# Shaping a minibinder for a Streptomyces methyltransferase

The target was a type 11 methyltransferase from Streptomyces, possibly a single domain of it. Structures and effects on binding were all evaluated by computer, and none was measured.

Target sequence: MSLAESWDRYAVGSKPRRTVNAKGDTTWLNWTQYADHGPNESVLGPVAGRRVLELGSGSGSNLAHLVTLGATGRGVDIAPARETVARECWGHLPGLEFRTAEATTFLSETDETFDVVLSIFGAVWFVDPDTLLPLIRSRMAPGGILAFSHLPPGSQGPKPGKAGLRHDRTPDEWGRILTGHGFSDVRVSLIDPPEGKAVGTMLVRALAT

Starting binder: MDFAEVFNDALDRLDEFLEENGGDEEAIAEVLEELFDEIGEKLPEDESESQLDMLFSYAVYYMAKQ

Predicted structure:
Amino acid sequence: MSLAESWDRYAVGSKPRRTVNAKGDTTWLNWTQYADHGPNESVLGPVAGRRVLELGSGSGSNLAHLVTLGATGRGVDIAPARETVARECWGHLPGLEFRTAEATTFLSETDETFDVVLSIFGAVWFVDPDTLLPLIRSRMAPGGILAFSHLPPGSQGPKPGKAGLRHDRTPDEWGRILTGHGFSDVRVSLIDPPEGKAVGTMLVRALAT
Amino acid sequence: MDFAEVFNDALDRLDEFLEENGGDEEAIAEVLEELFDEIGEKLPEDESESQLDMLFSYAVYYMAKQ
């Protein structure tokens, strides 16, 4: 049994996102690991008429929300089962397309350009930024917005995974890394956890220079 | 239990397993199925799906690094 087959089993049987949130919205974007929490899509600025790429689009719910606001959307995810679910849920929306690919491979092979790139607990957290960020920048229009979220560094400071893949970065580190790869106006927000939770969310936004 | 506590525990166990069994896709898939089941038991419904996505992505990016 491969990883793809294992994930296909869980993607088919997994619990879908709710059909309506606490505010009564039927589509929404969530930057955090918590339901009904954190800022909305306004972090990205106006998206109507913009070309939007999501790296790690999963079931497609976040990107679909942006398309309902007038964006054209491309969702990229490494798992084929995620593309299948996303098409079943959102394939009725014009201007929204999903593709199975690894993020660096997609960015290396595409000739498309984007006005907005986002990643929510996805490729920007797990992939070496010296590899990924030049590729993202090369596919972004000048003045475009890159935004991404992941867990903040632990209370004891950054913890590398023993396999060496996960790297927790501080706000200052993200500032230097992004500036070094053709981004400016780097803003890092630490979103407080909801009441009764201990760990918030780091949200990073930068402009393609 | 907090999302970060469950996720970090699962990552630590996955890291140990990958150091011993890296490159064995079938063995990795079996460990992931066990972790998926445990996360589903420990967390409220809406939160567990996000952690499954992250564990899957972590394992896939690890294998791509090999």

The binder had 66 residues and three helices. Helix 1 lay against the target's Trp125, Leu151 and Arg166, while helix 2 covered the target's N-terminus, from Met1 to Tyr10. Helix 3 ran through the middle of the site, meeting target Trp7, Arg82, Phe121 and Phe126.

Every swap below was made in the binder and judged against the parent, meaning the best design up to that point.

## Trial 1: L11N, E33L and L52I

Together, L11N, E33L and L52I had a favorable predicted effect on binding. Asn11 added a hydrogen bond to target Arg166, while binder Asn8 lost its own. Leu33 traded glutamate's polar bonds and its contact with target Tyr10 for packing against Met1, Ser6 and Arg9. Ile52 reached target Tyr10 as well as Trp7. No swap could be credited alone, and all three were carried forward.

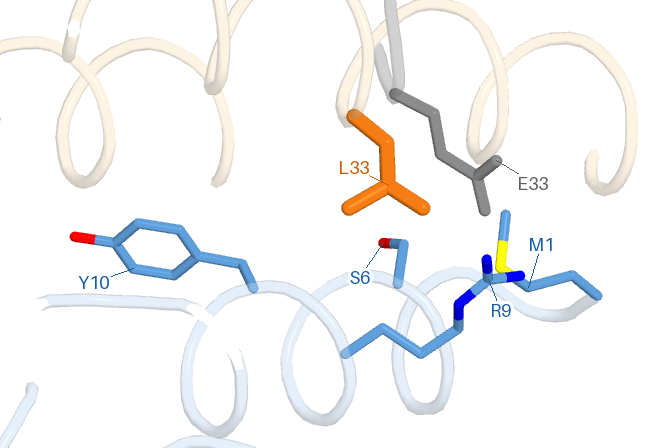
E33L beside Met1, Ser6, Arg9 and Tyr10, with the old side chain gray, the new one orange and target residues blue. Each close-up shows one of several predicted models, with close polar atoms joined by dashes; the text goes by what most predictions agree on, which may be fewer bonds.

## Trial 2: I52F

Compared with the parent, I52F produced looser predicted binding. Isoleucine had touched both Trp7 and Tyr10 of the target, but phenylalanine kept only Tyr10. A rigid ring probably fitted this spot less well than a compact aliphatic chain, and Ile52 stayed.

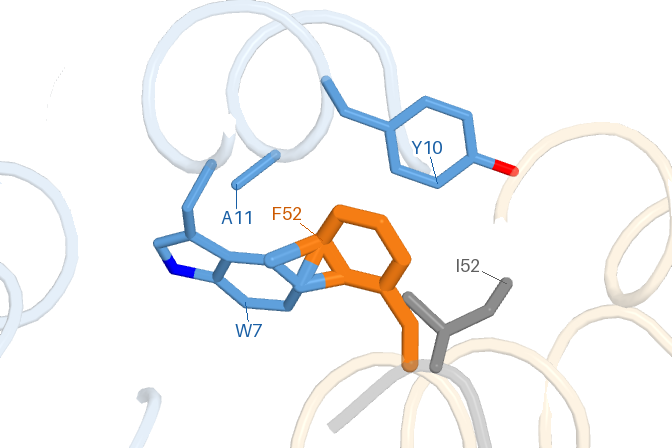
I52F near target Trp7, Tyr10 and Ala11.

## Trial 3: E26N

E26N was predicted to leave binding about the same. Glutamate had only grazed target Met1, whereas asparagine hydrogen-bonded to its backbone. Such a bond may gain little where water can serve equally well. The swap was not kept.

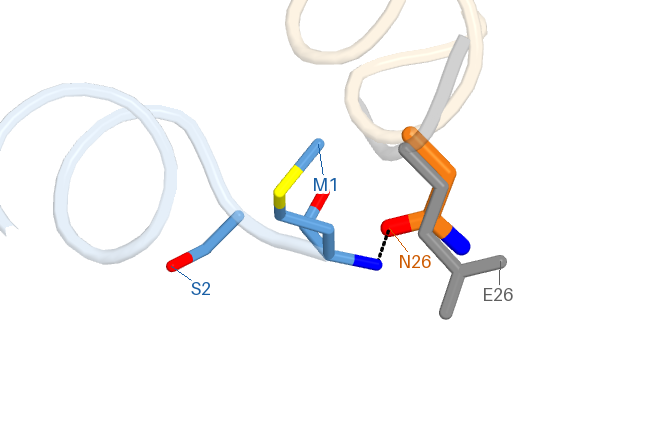
E26N near target Met1 and Ser2.

## Trial 4: D46M

Carrying D46M, the binder was essentially unchanged in modelled binding. Both side chains rested against target Ala35, suggesting that this contact cared little about charge. The parent kept Asp46.

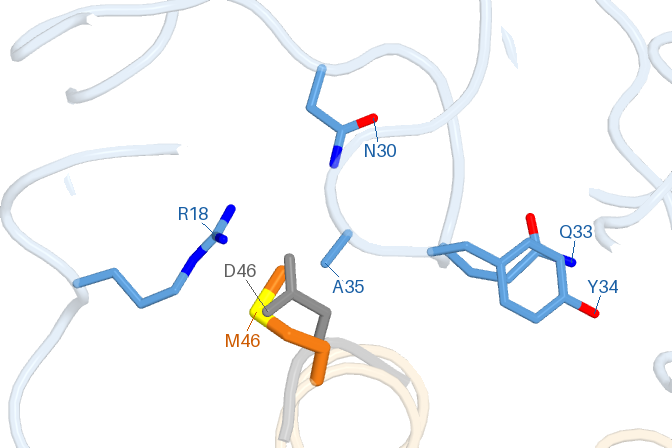
D46M with target Arg18, Gln33, Tyr34 and Ala35.

## Trial 5: E25D

Under E25D, the computed interface became weaker. Glutamate had packed against target Ser2 and Leu3 and hydrogen-bonded to the Leu3 backbone. Aspartate, with the same charge but one carbon fewer, merely brushed Met1. Reach seemed to matter, and Glu25 remained.

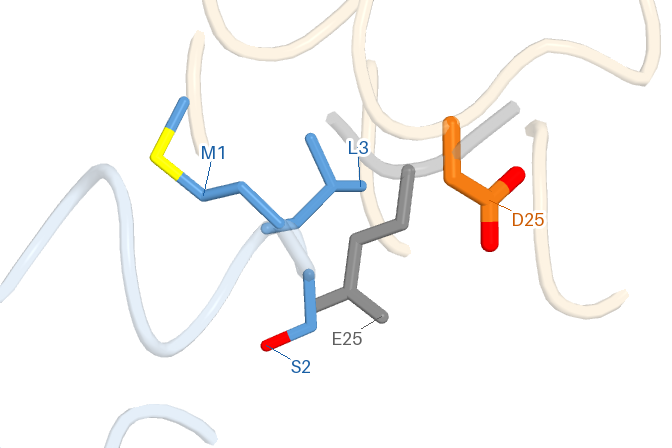
E25D beside target Met1, Ser2 and Leu3.

## Trial 6: F56N

The predicted effect of F56N was unfavorable. Phenylalanine had nestled among target Leu3, Trp7, Ala79 and Arg82. Asparagine touched only Tyr10, and the binder shifted on the target. A small polar group apparently could not fill this largely hydrophobic pocket, and the swap was dropped.

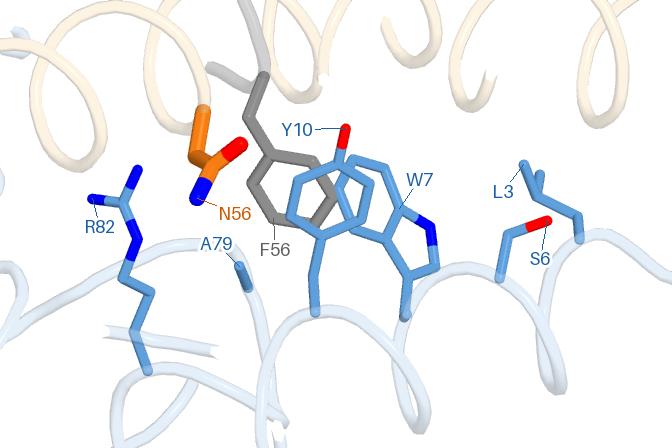
F56N among target Leu3, Trp7, Tyr10, Ala79 and Arg82.

## Trial 7: M63L

M63L gave roughly equivalent predicted binding. Leucine lay against target Leu3 just as methionine had, so either hydrophobic chain seemed adequate. Met63 was retained.

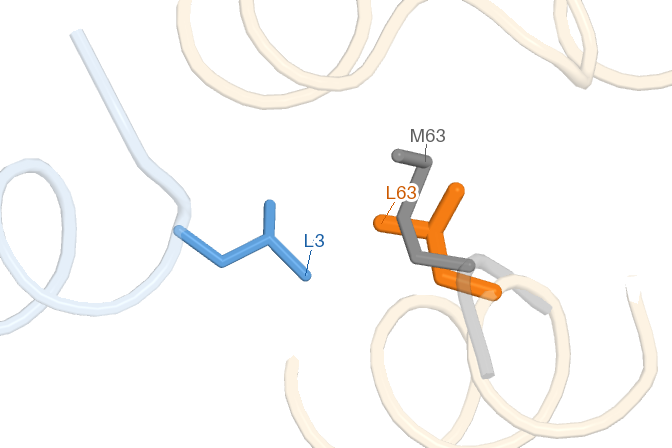
M63L next to target Leu3.

## Trial 8: E16D

E16D was expected to make the binder neither better nor poorer. Aspartate formed a salt bridge with target Lys162, which glutamate had hardly reached. Charge pairs on a surface loop often add little, which may explain the result. The parent stood.

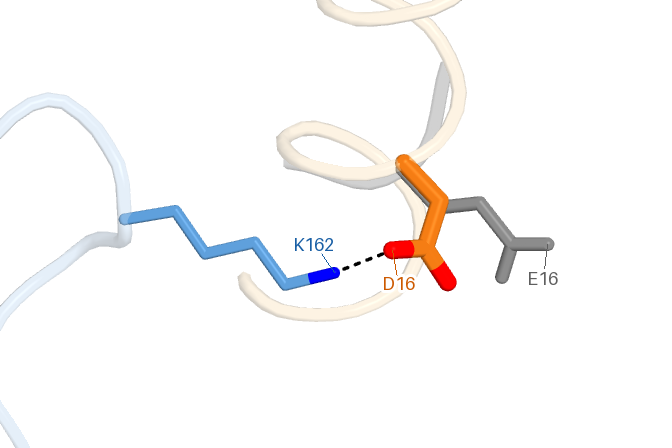
E16D next to target Lys162.

## Trial 9: F7L, L33W and D53E

With F7L, L33W and D53E, the binder was impaired in predicted binding. Leu7 lost phenylalanine's contact with target Arg166 and scarcely met Leu151. Trp33 exchanged target Ser6 for Tyr10. Glu53 gained target Trp7 but lost aspartate's salt bridge to Arg82. Any of these could have contributed, and none was kept.

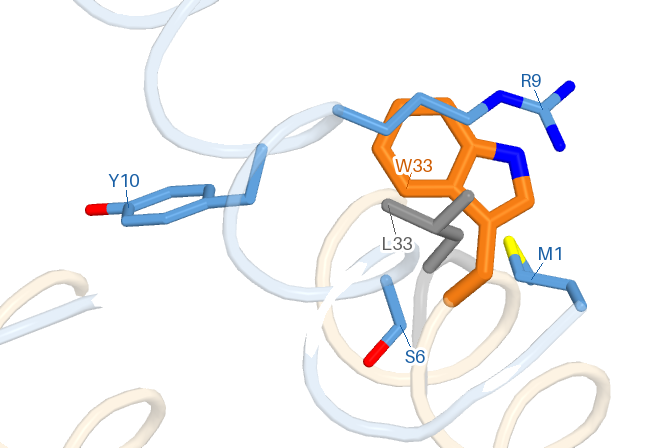
L33W with target Met1, Ser6, Arg9 and Tyr10.

## Trial 10: D2M, A29L and F56H

Under D2M, A29L and F56H, the predicted interface became far weaker, and the binder could not be placed reliably. In the parent, Asp2 had only skimmed target Ala198, Ala29 had sat against target Met1 and Leu3, and Phe56 had filled its pocket. Crowding by leucine or the polarity of histidine might have been responsible, but the causes could not be separated. All three were discarded.

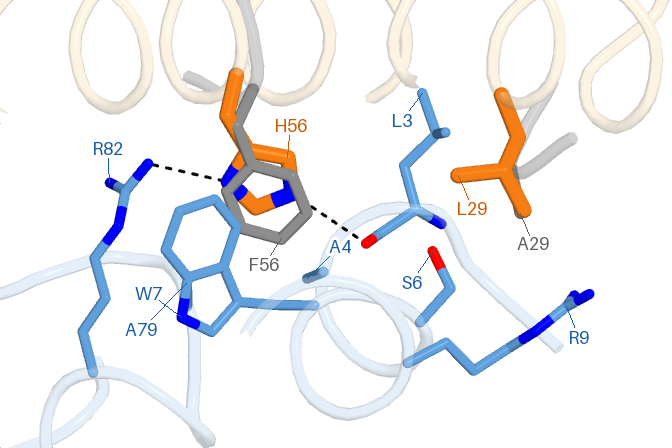
F56H and A29L, with target residues including Leu3, Trp7, Ala79 and Arg82.

## Trial 11: F36L

F36L was predicted to affect binding unfavorably. Leucine still touched target Tyr10, but the binder moved and its Asn11 lost the hydrogen bond to target Arg166. The larger ring may have helped seat the binder, though the local contacts did not settle this. Phe36 stayed.

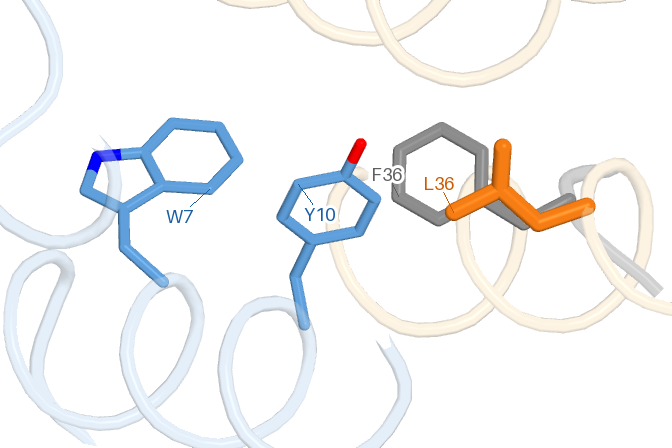
F36L beside target Trp7 and Tyr10.

## Trial 12: M54W

M54W produced tighter predicted binding than the parent. Methionine had touched target Phe121 and Trp125. Tryptophan kept both and extended to Gln33 and Leu151. Its broad indole ring probably filled spare room in this aromatic patch, and Trp54 joined the parent.

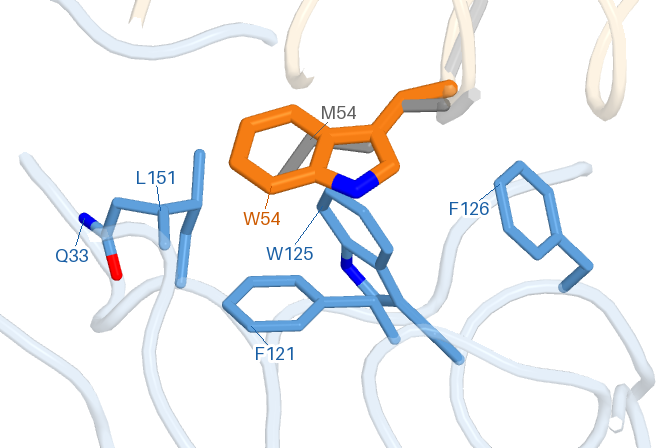
M54W among target Gln33, Phe121, Trp125, Phe126 and Leu151.

## Trial 13: F3Q, A29L and E49W

F3Q, A29L and E49W were predicted to leave a far poorer binder, with no trustworthy placement on the target. Phe3 had packed against target Leu151 and Val199, Ala29 had lain against the target's first three residues, and Glu49 had made only glancing contacts. A29L had now featured in two such collapses, which made it suspect, but it had not been tested alone. The parent was unchanged.

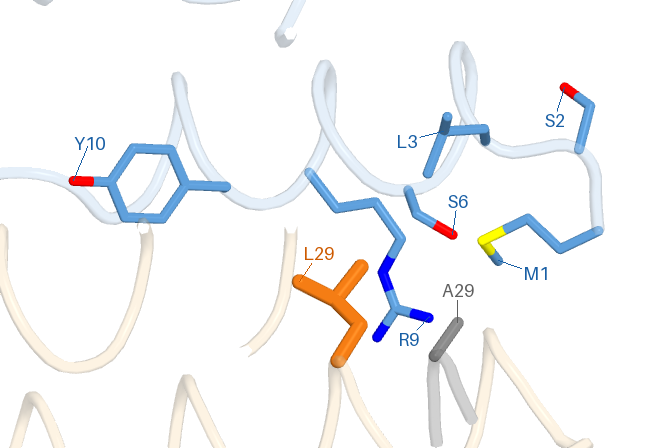
A29L near target Met1, Ser2, Leu3 and Ser6.

## Trial 14: N11D

Carrying N11D, the binder was greatly impaired in modelled binding. Aspartate replaced asparagine's hydrogen bond to target Arg166 with salt bridges to Lys159 and Arg166. However, the binder shifted, and its Glu25 lost hold of target Ser2 and Leu3. The new charge may have pulled it out of position, and Asn11 was retained.

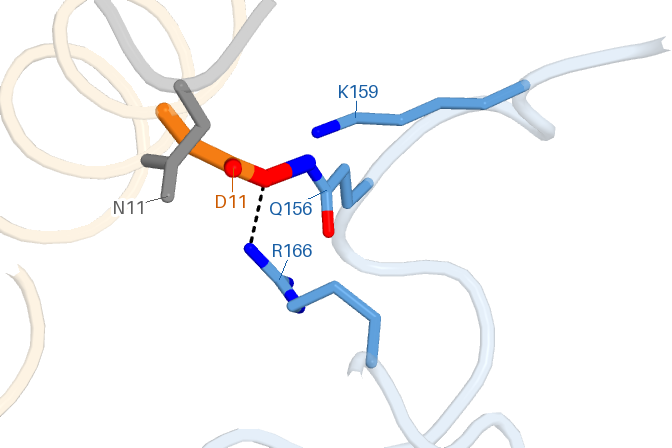
N11D with target Gln156, Lys159 and Arg166.

## Trial 15: F56M

Under F56M, the computed interface became much weaker. Methionine preserved phenylalanine's contacts with target Leu3 and Trp7 but lost Ala79 and Arg82. Taken with F56N, this suggested that the pocket needed the ring's size and shape as well as its hydrophobicity. Phe56 remained.

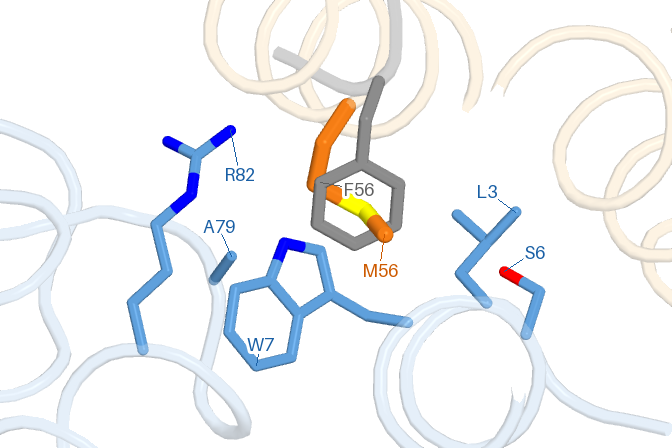
F56M among target Leu3, Trp7, Ala79 and Arg82.

## Trial 16: F7I

The modelled effect of F7I was unfavorable. Phenylalanine had spanned target Trp125, Leu151, Pro158 and Arg166, while isoleucine reached only Pro158. As with leucine in trial 9, the smaller chain seemed unable to cover the patch. The swap was dropped.

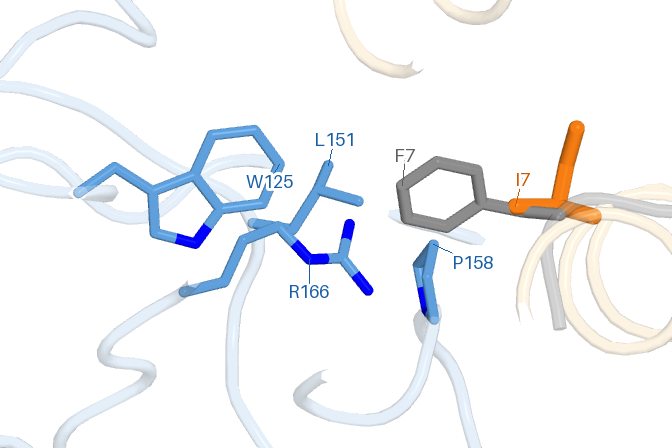
F7I among target Trp125, Leu151, Pro158 and Arg166.

## Trial 17: V60M

V60M gave tighter predicted binding. Valine had touched only target Ile78, whereas methionine also reached Leu3. The longer, flexible chain probably bridged these two hydrophobic residues, and Met60 was kept.

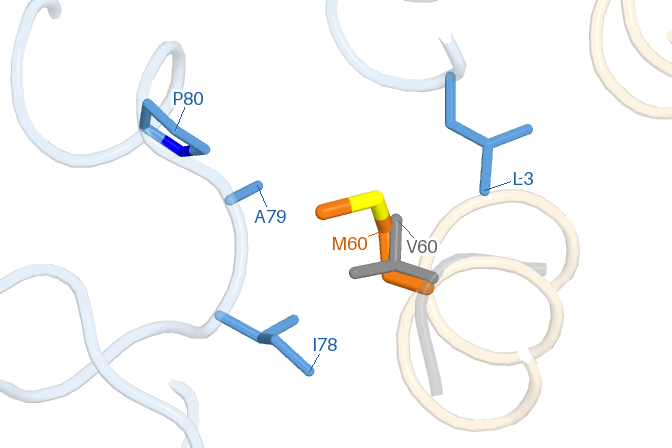
V60M with target Leu3, Ile78, Ala79 and Pro80.

## The resulting design

The best design came from trial 17 and carried L11N, E33L, L52I, M54W and V60M. It was predicted to bind far better than the starting binder, with a confidently modelled interface.

Final binder: MDFAEVFNDANDRLDEFLEENGGDEEAIAEVLLELFDEIGEKLPEDESESQIDWLFSYAMYYMAKQ

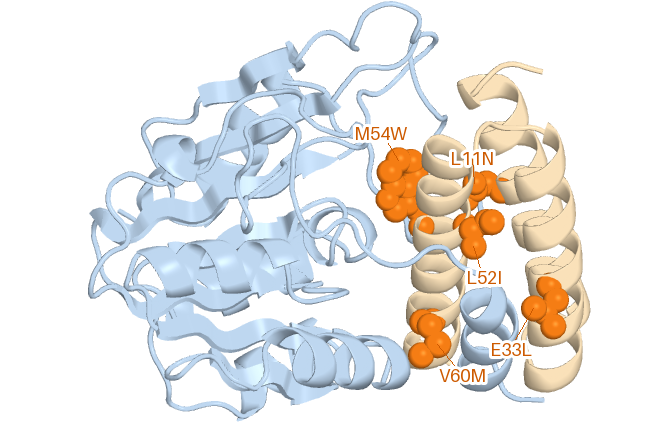
The final complex, with the target pale blue, the binder pale orange and side chains that differ from the start as orange spheres.

## What this target wants

The predictions favored thorough hydrophobic packing in two regions. Around target Leu3, Trp7, Tyr10 and Ile78, they preferred phenylalanine at binder positions 36 and 56, a compact aliphatic chain at 52 and a long one at 60. Around target Phe121, Trp125 and Leu151, they preferred large aromatics, with Phe7 and Trp54 on the binder. Binder Tyr58 and Tyr61 also packed against target Phe126, but were never varied.

Among polar residues, the models favored a glutamate at binder position 25, long enough to reach the target's Leu3 backbone. At position 11, facing target Arg166, they preferred neutral asparagine to aspartate. Binder positions 16, 26, 46 and 63 each tolerated the one swap tried.

The predictions argued against shrinking the aromatics at binder positions 7, 36 and 56, putting a ring at 52 and, less certainly, enlarging Ala29. New salt bridges and hydrogen bonds alone brought no predicted gain. Both single swaps that helped had enlarged a hydrophobic side chain so that it kept its old partners and reached new ones.